Designing a minibinder against a Flammeovirga 8-oxo-dGTP diphosphatase

This site on the 8-oxo-dGTP diphosphatase from Flammeovirga combines an available strand edge, nonpolar side chains and several acidic groups. A binder must meet all three at once, replacing bound water without leaving polar atoms stranded. Every statement about binding here is inferred from predicted structures; nothing has been measured.

Target sequence: MTTKQLLQVATAVIINPDSPEEFLLAKRPLDRHLGGQWEFAGGKIEEGEDPEHAIVRELKEEFDIEVEVINKVCQHVYHYPEVSLDLHTFRVKIVSGDIKLLEHDAAVWVSKNEVETYLLASSNHEILQHI

Starting binder: GNEPLSDAELRRAMRVLVRVMKRAGVLLSERAQESLLEYAIEERMSIDGMVEYAREILEEIWGGSREEKARATVAEFRRDLEEELAKQ

The two are predicted to dock like this:
Amino acid sequence: MTTKQLLQVATAVIINPDSPEEFLLAKRPLDRHLGGQWEFAGGKIEEGEDPEHAIVRELKEEFDIEVEVINKVCQHVYHYPEVSLDLHTFRVKIVSGDIKLLEHDAAVWVSKNEVETYLLASSNHEILQHI
Amino acid sequence: GNEPLSDAELRRAMRVLVRVMKRAGVLLSERAQESLLEYAIEERMSIDGMVEYAREILEEIWGGSREEKARATVAEFRRDLEEELAKQ
């Protein structure tokens, strides 16, 4: 029996505190499998971990910021050839810290209208329908 | 400026670039900043070279969709760079 793994992933729409209509896109390192693509940041939800806890943990790890979850934006499944992702997406606000890029090469504050000009990771396109 | 900048001057130029880009809403990791600086040093960039480099970096980030903002940001970078390098 062959069952394709379904990975639980948390992603974030991080609101710009200085311009609430903007959110963060982060660029994966060029030396990665999908290098050069932009994404809504996030990571794996660990076994037994609450999705909201996971996104708070991931954003601390990736950007050295403390966030508060405002609301759930959406949840959707995306199928890559090797793996499927179940993405839980949350709108968050920064409550303390300044963004440091600990795992990404670059990040930009963008509005929804501007996102279309970026090479966005395939699994993230559905998020645009909910923001 | 067509004269190659020293390594020290290129490091100062990179700090100016990072500051200008942050004002424009663009953040770079320390690793990315170091990689960009290493390339500028290898290429022996001048002021004109750094200005063109800034334009290329912003074109990659914004994909040409923010042409007016990119021109303004590059102009700001040139002014700030020339002021920075004029210091003793």

The binder's short strand pairs with the target through backbone hydrogen bonds: binder G25, L27 and S29 meet target W109, A107 and D105, respectively. Nearby helices and a loop add side-chain contacts. Each trial makes replacements in the incumbent, the best design so far, and is judged against it.

Trial 1. The replacements are R31H+A32L+W62R+S65V. Binder R31 forms a salt bridge with target D105, which A32 grazes; W62 brushes target T117 and Y118, and S65 hydrogen-bonds to T117. The variant is predicted to bind more tightly and becomes the incumbent. H31 loses the bridge, V65 keeps only packing against T117, and L32 and R62 touch lightly, with R62 now reaching target W109. These contacts do not explain the gain, and no replacement can be credited alone.

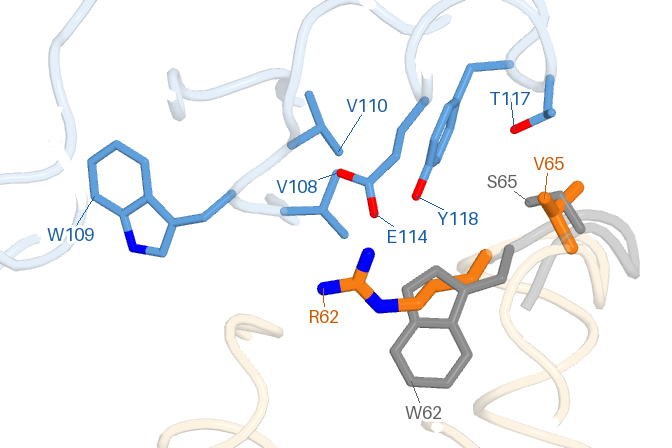
W62R and S65V near target W109, E114, T117 and Y118, with old side chains gray, new ones orange and target residues blue. These views use one predicted model apiece and draw its polar contacts as dashes; a bond that most other predictions lack is treated as absent in the text.

Trial 2. L27E changes a strand leucine that rests against target I99 and A107. This is expected to reduce affinity sharply, and the incumbent stays. The variant cannot be placed reliably on the target. A likely reason is the cost of stripping water from a carboxylate among nonpolar groups.

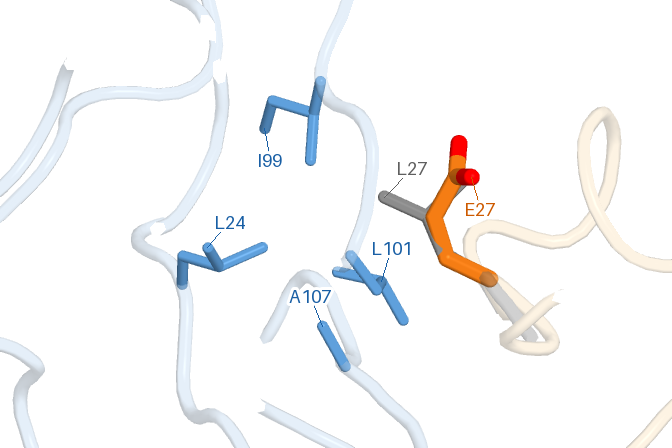
L27E, overlaid on the earlier design's pose, beside target L24, I99, L101 and A107.

Trial 3. V26W enlarges the neighbouring strand residue, which lies against target V108. Predicted binding is much weaker, so the variant is dropped. Tryptophan still meets V108, but binder S29 loses a hydrogen bond to the target D105 backbone and binder V65 leaves target T117. The bulky ring may disturb how the whole binder sits.

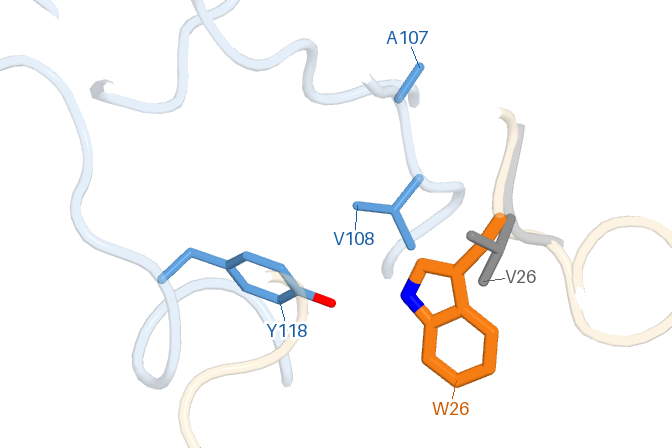
V26W with target A107, V108 and Y118.

Trial 4. H31R+V65S restores two starting residues; H31 has no stable target partner, while V65 leans on target T117. The pair is expected to enhance affinity and is carried forward. R31 makes no lasting contact and S65 only light ones, but binder L27 gains target L101, R62 hydrogen-bonds to the target W109 backbone, and R66 forms a salt bridge with target E22. The benefit may therefore be indirect. This incumbent differs from the start only by A32L+W62R, so together those two are predicted to be beneficial.

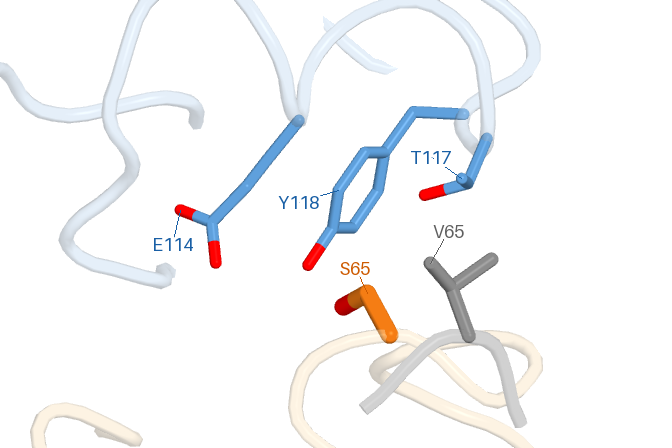
V65S beside target E114, T117 and Y118.

Trial 5. In V26T+L27W+I61E+R66E, the outgoing V26 contacts target V108, L27 contacts I99, L101 and A107, and I61 contacts W38. Binder R66 bridges target E22 and E114 and bonds to the W109 backbone. The set is predicted to be strongly deleterious and is discarded. T26 keeps V108, W27 adds target L24 and W109, and E61 trades W38 for a salt bridge with target K27, but E66 has no persistent partner. Reversing a charge beside two glutamates is a plausible cause, though the replacements cannot be separated.

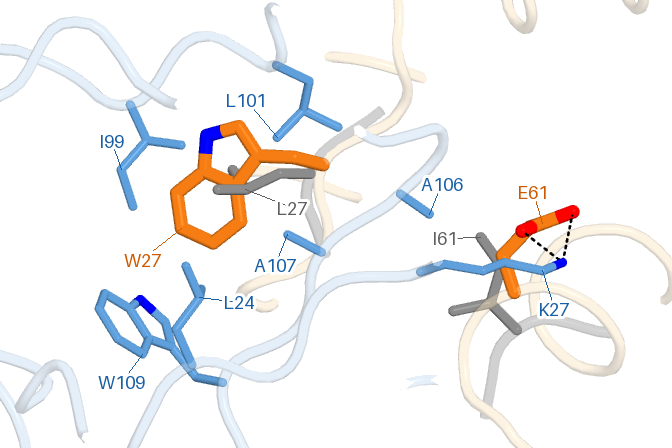
L27W and I61E with target L24, K27, I99, L101 and W109.

Trial 6. S29P+E60K alters a serine that touches target L101 and hydrogen-bonds to the D105 backbone, along with a glutamate that has no regular target contact in the incumbent. The variant is predicted to bind far more weakly and is not kept. P29 retains the packing but loses the hydrogen bonds, while K60 grazes the like-charged target K27. Proline has neither an amide hydrogen nor a hydroxyl, so it probably loosens this end of the strand pairing. New bonds from binder R31 to the target backbone evidently do not compensate.

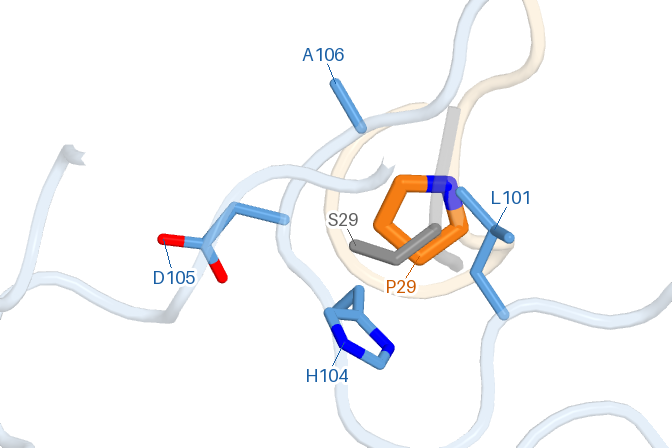
S29P next to target L101, H104, D105 and A106.

Trial 7. S29D+R62D replaces the same D105-binding serine and the arginine that hydrogen-bonds to target Y118 and the W109 backbone. A large loss of affinity is expected, leaving the incumbent in place. No trustworthy bound arrangement emerges. Both replacements bring negative charge toward an acidic surface, so repulsion is a reasonable inference, but either could be responsible.

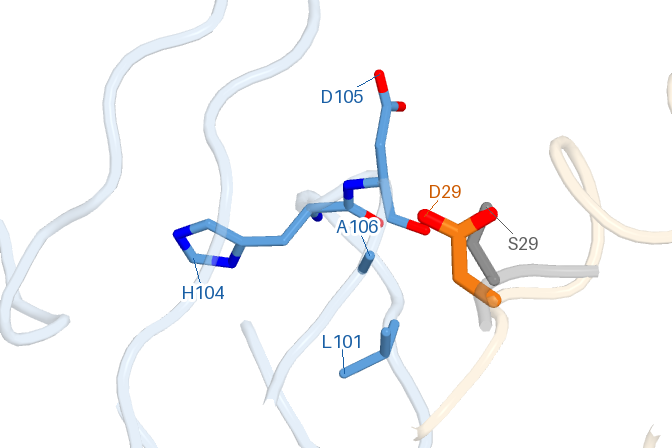
S29D, superimposed on the earlier design's pose, near target L101, H104, D105 and A106.

Trial 8. V26W+L28Y puts two aromatic rings on the strand, where V26 meets target V108 and L28 skims target L101, D105 and A106. The combination is expected to reduce affinity greatly and is set aside. W26 keeps V108 and Y28 settles against A106, while binder R62 loses its bond to the target W109 backbone and R66 its bridge to target E22. V26W alone already carries a large predicted penalty, so little can be concluded about tyrosine.

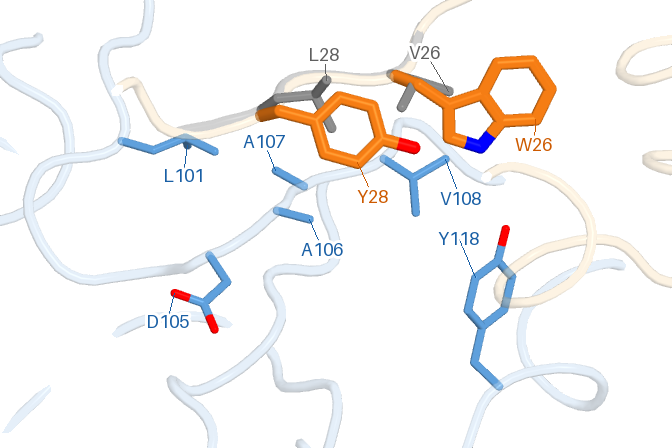
V26W and L28Y with target L101, D105, A106, V108 and Y118.

Trial 9. V26M exchanges the valine on target V108 for a longer, flexible side chain. Weaker binding is predicted, and valine stays. Methionine keeps V108 and binder L32 gains contact with target D105, but the R62 and R66 links lost in trial 8 disappear again. Given the larger penalty for tryptophan, the position seems to prefer a compact residue.

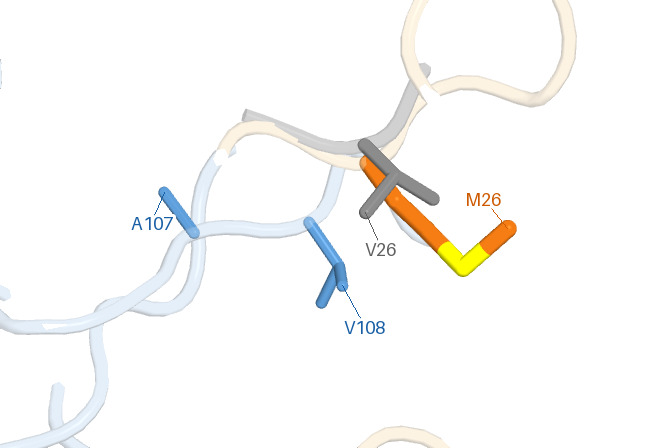
V26M against target A107 and V108.

Trial 10. L27F replaces the leucine lying against target I99, L101 and A107. The change is predicted to be beneficial, and this design becomes the incumbent. Phenylalanine preserves those contacts and the backbone bond to A107, and also reaches target L24 and W109. Its flat ring probably fills the hydrophobic patch more completely.

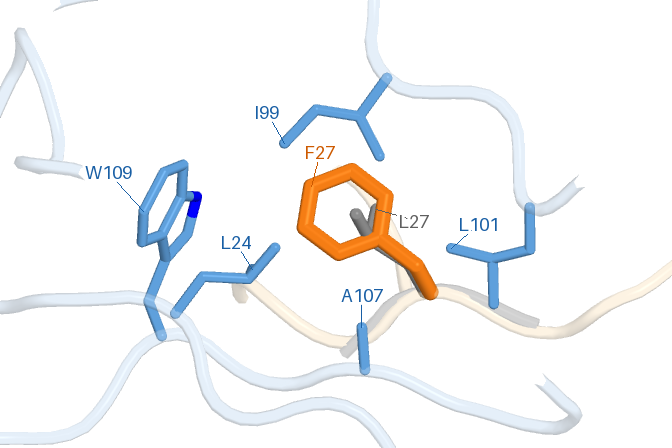
L27F among target L24, I99, L101, A107 and W109.

Trial 11. F27L+E82L removes the ring spanning that patch and changes a helix residue with no sustained target contact. The variant is expected to bind more weakly and is rejected. L27 holds target I99 and A107 but not L24, L101 or W109, and L82 stays uninvolved. Because this mirrors trial 10, the smaller side chain at 27 is the likely cause.

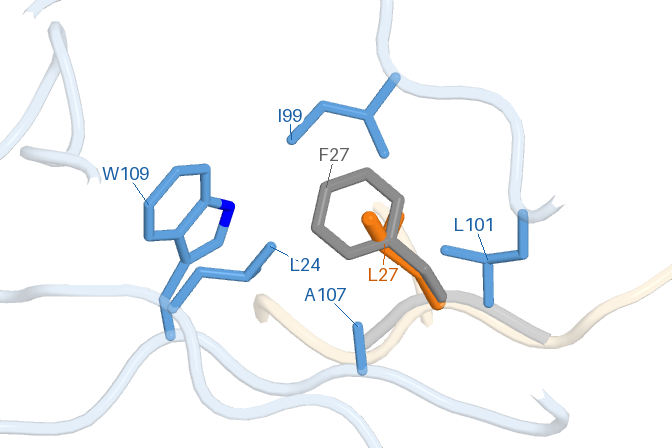
F27L with target L24, I99, L101, A107 and W109.

Trial 12. F27M+R31K changes the same phenylalanine and an arginine that, in this incumbent, forms salt bridges with target D31 and D105. The pair is predicted to be highly deleterious, so the incumbent stands. M27 misses target L24 and L101, K31 holds neither bridge, and the binder shifts, losing the links from R62 to target W109 and from R66 to target E22. Poorer filling and the loss of arginine's broad hydrogen-bonding group may both contribute.

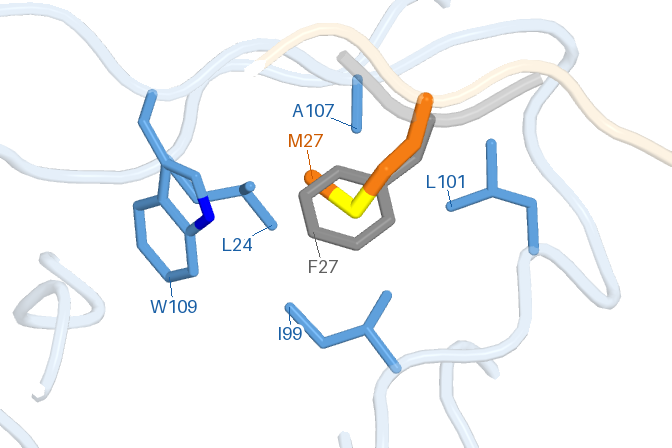
F27M alongside target L24, I99, L101, A107 and W109.

Trial 13. L32H replaces a helix leucine that only brushes target D105. This is predicted to be neutral, and leucine is retained. Histidine adds a hydrogen bond to the D105 backbone, which may merely repay the cost of displacing water from both partners.

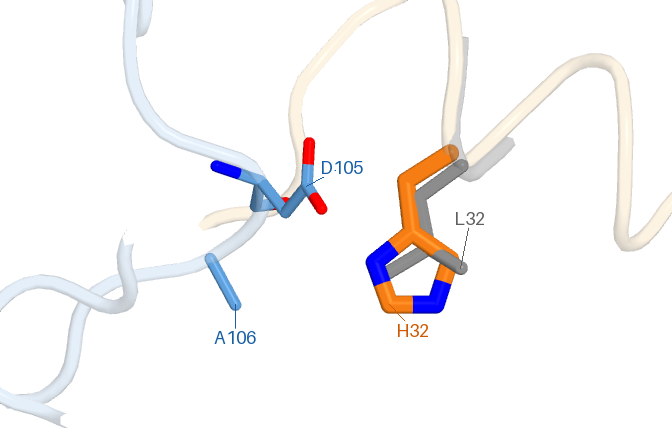
L32H near target D105 and A106.

Trial 14. R62Y changes the arginine that now lies along target V108 and bonds to the W109 backbone. It is expected to reduce affinity and is not adopted. Tyrosine only grazes target T117 and Y118, much as the starting tryptophan does. Binder S65 gains a hydrogen bond to T117, but R66 loses target E22. Arginine's reach and positive charge seem to suit this spot better than a ring.

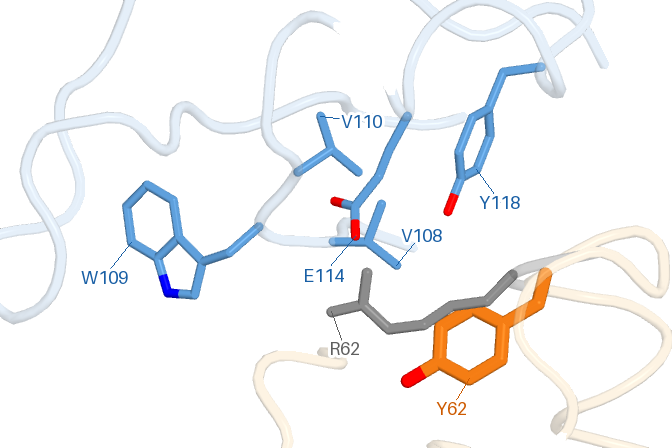
R62Y with target V108, W109, V110, E114 and Y118.

Trial 15. F27M+L32F+I61R+S65D alters the ring on the hydrophobic patch, the I61 contact with target W38, and the light contacts of L32 with target D105 and S65 with target E114. Much weaker binding is predicted, and none of the replacements is kept. M27 again misses target L24 and L101, F32 rests on D105, R61 moves from W38 to target T117, and D65 finds no steady partner. Binder R62 and R66 lose contacts too. Lost nonpolar packing and an added acid near E114 are both plausible causes.

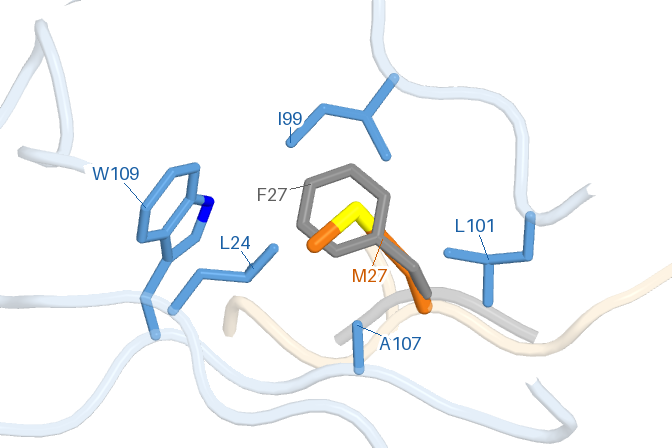
F27M and the surrounding target L24, I99, L101, A107 and W109.

Trial 16. F27N substitutes a small amide for the ring that touches target L24, I99, L101, A107 and W109. Affinity is expected to fall steeply, and the incumbent remains. The prediction yields no dependable binding position. Taken with L27E, this suggests that the patch accommodates polar side chains poorly even when they are uncharged.

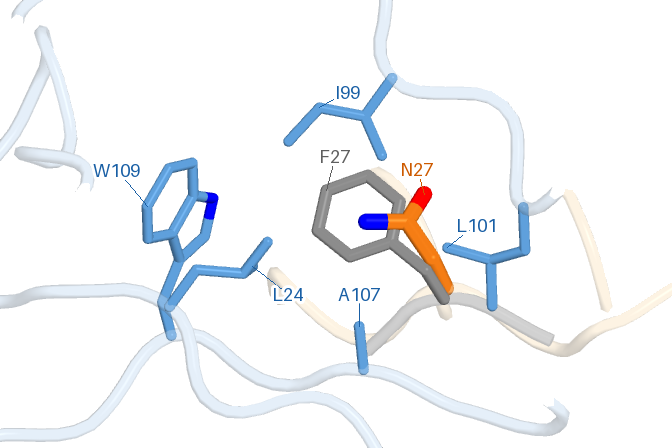
F27N, placed on the earlier design's pose, among target L24, I99, L101, A107 and W109.

The best design overall comes from trial 10 and carries L27F+A32L+W62R relative to the start. It is predicted to bind far more tightly than the starting binder, and its interface is modelled with confidence.

Final binder: GNEPLSDAELRRAMRVLVRVMKRAGVFLSERLQESLLEYAIEERMSIDGMVEYAREILEEIRGGSREEKARATVAEFRRDLEEELAKQ

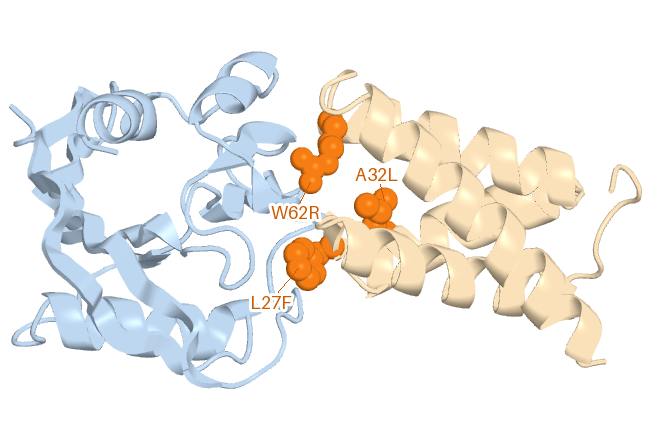
The final complex, with the target pale blue, the binder pale orange and side chains that differ from the start as orange spheres.

The predictions favor a binder that keeps its strand paired with the target backbone through positions 25, 27 and 29. Position 27 wants a large nonpolar side chain on the patch formed by target L24, I99, L101, A107 and W109. Phenylalanine does best, leucine less well, and glutamate and asparagine very poorly; methionine and tryptophan appear only in unfavorable combinations. Position 26 prefers compact valine against target V108, and serine at 29 supplies hydrogen bonds to the target D105 backbone.

Around this core, the models favor arginines: binder R31 toward target D31 and D105, R62 along V108 to the W109 backbone, and R66 toward E22 and E114. Binder I61 provides a nonpolar contact with target W38, while position 32 accepts leucine or histidine about equally. The clearest things to avoid are bulk at 26, polarity at 27 and tyrosine at 62. Proline at 29 and new acidic residues facing the site also look unfavorable, although that evidence comes from combined replacements.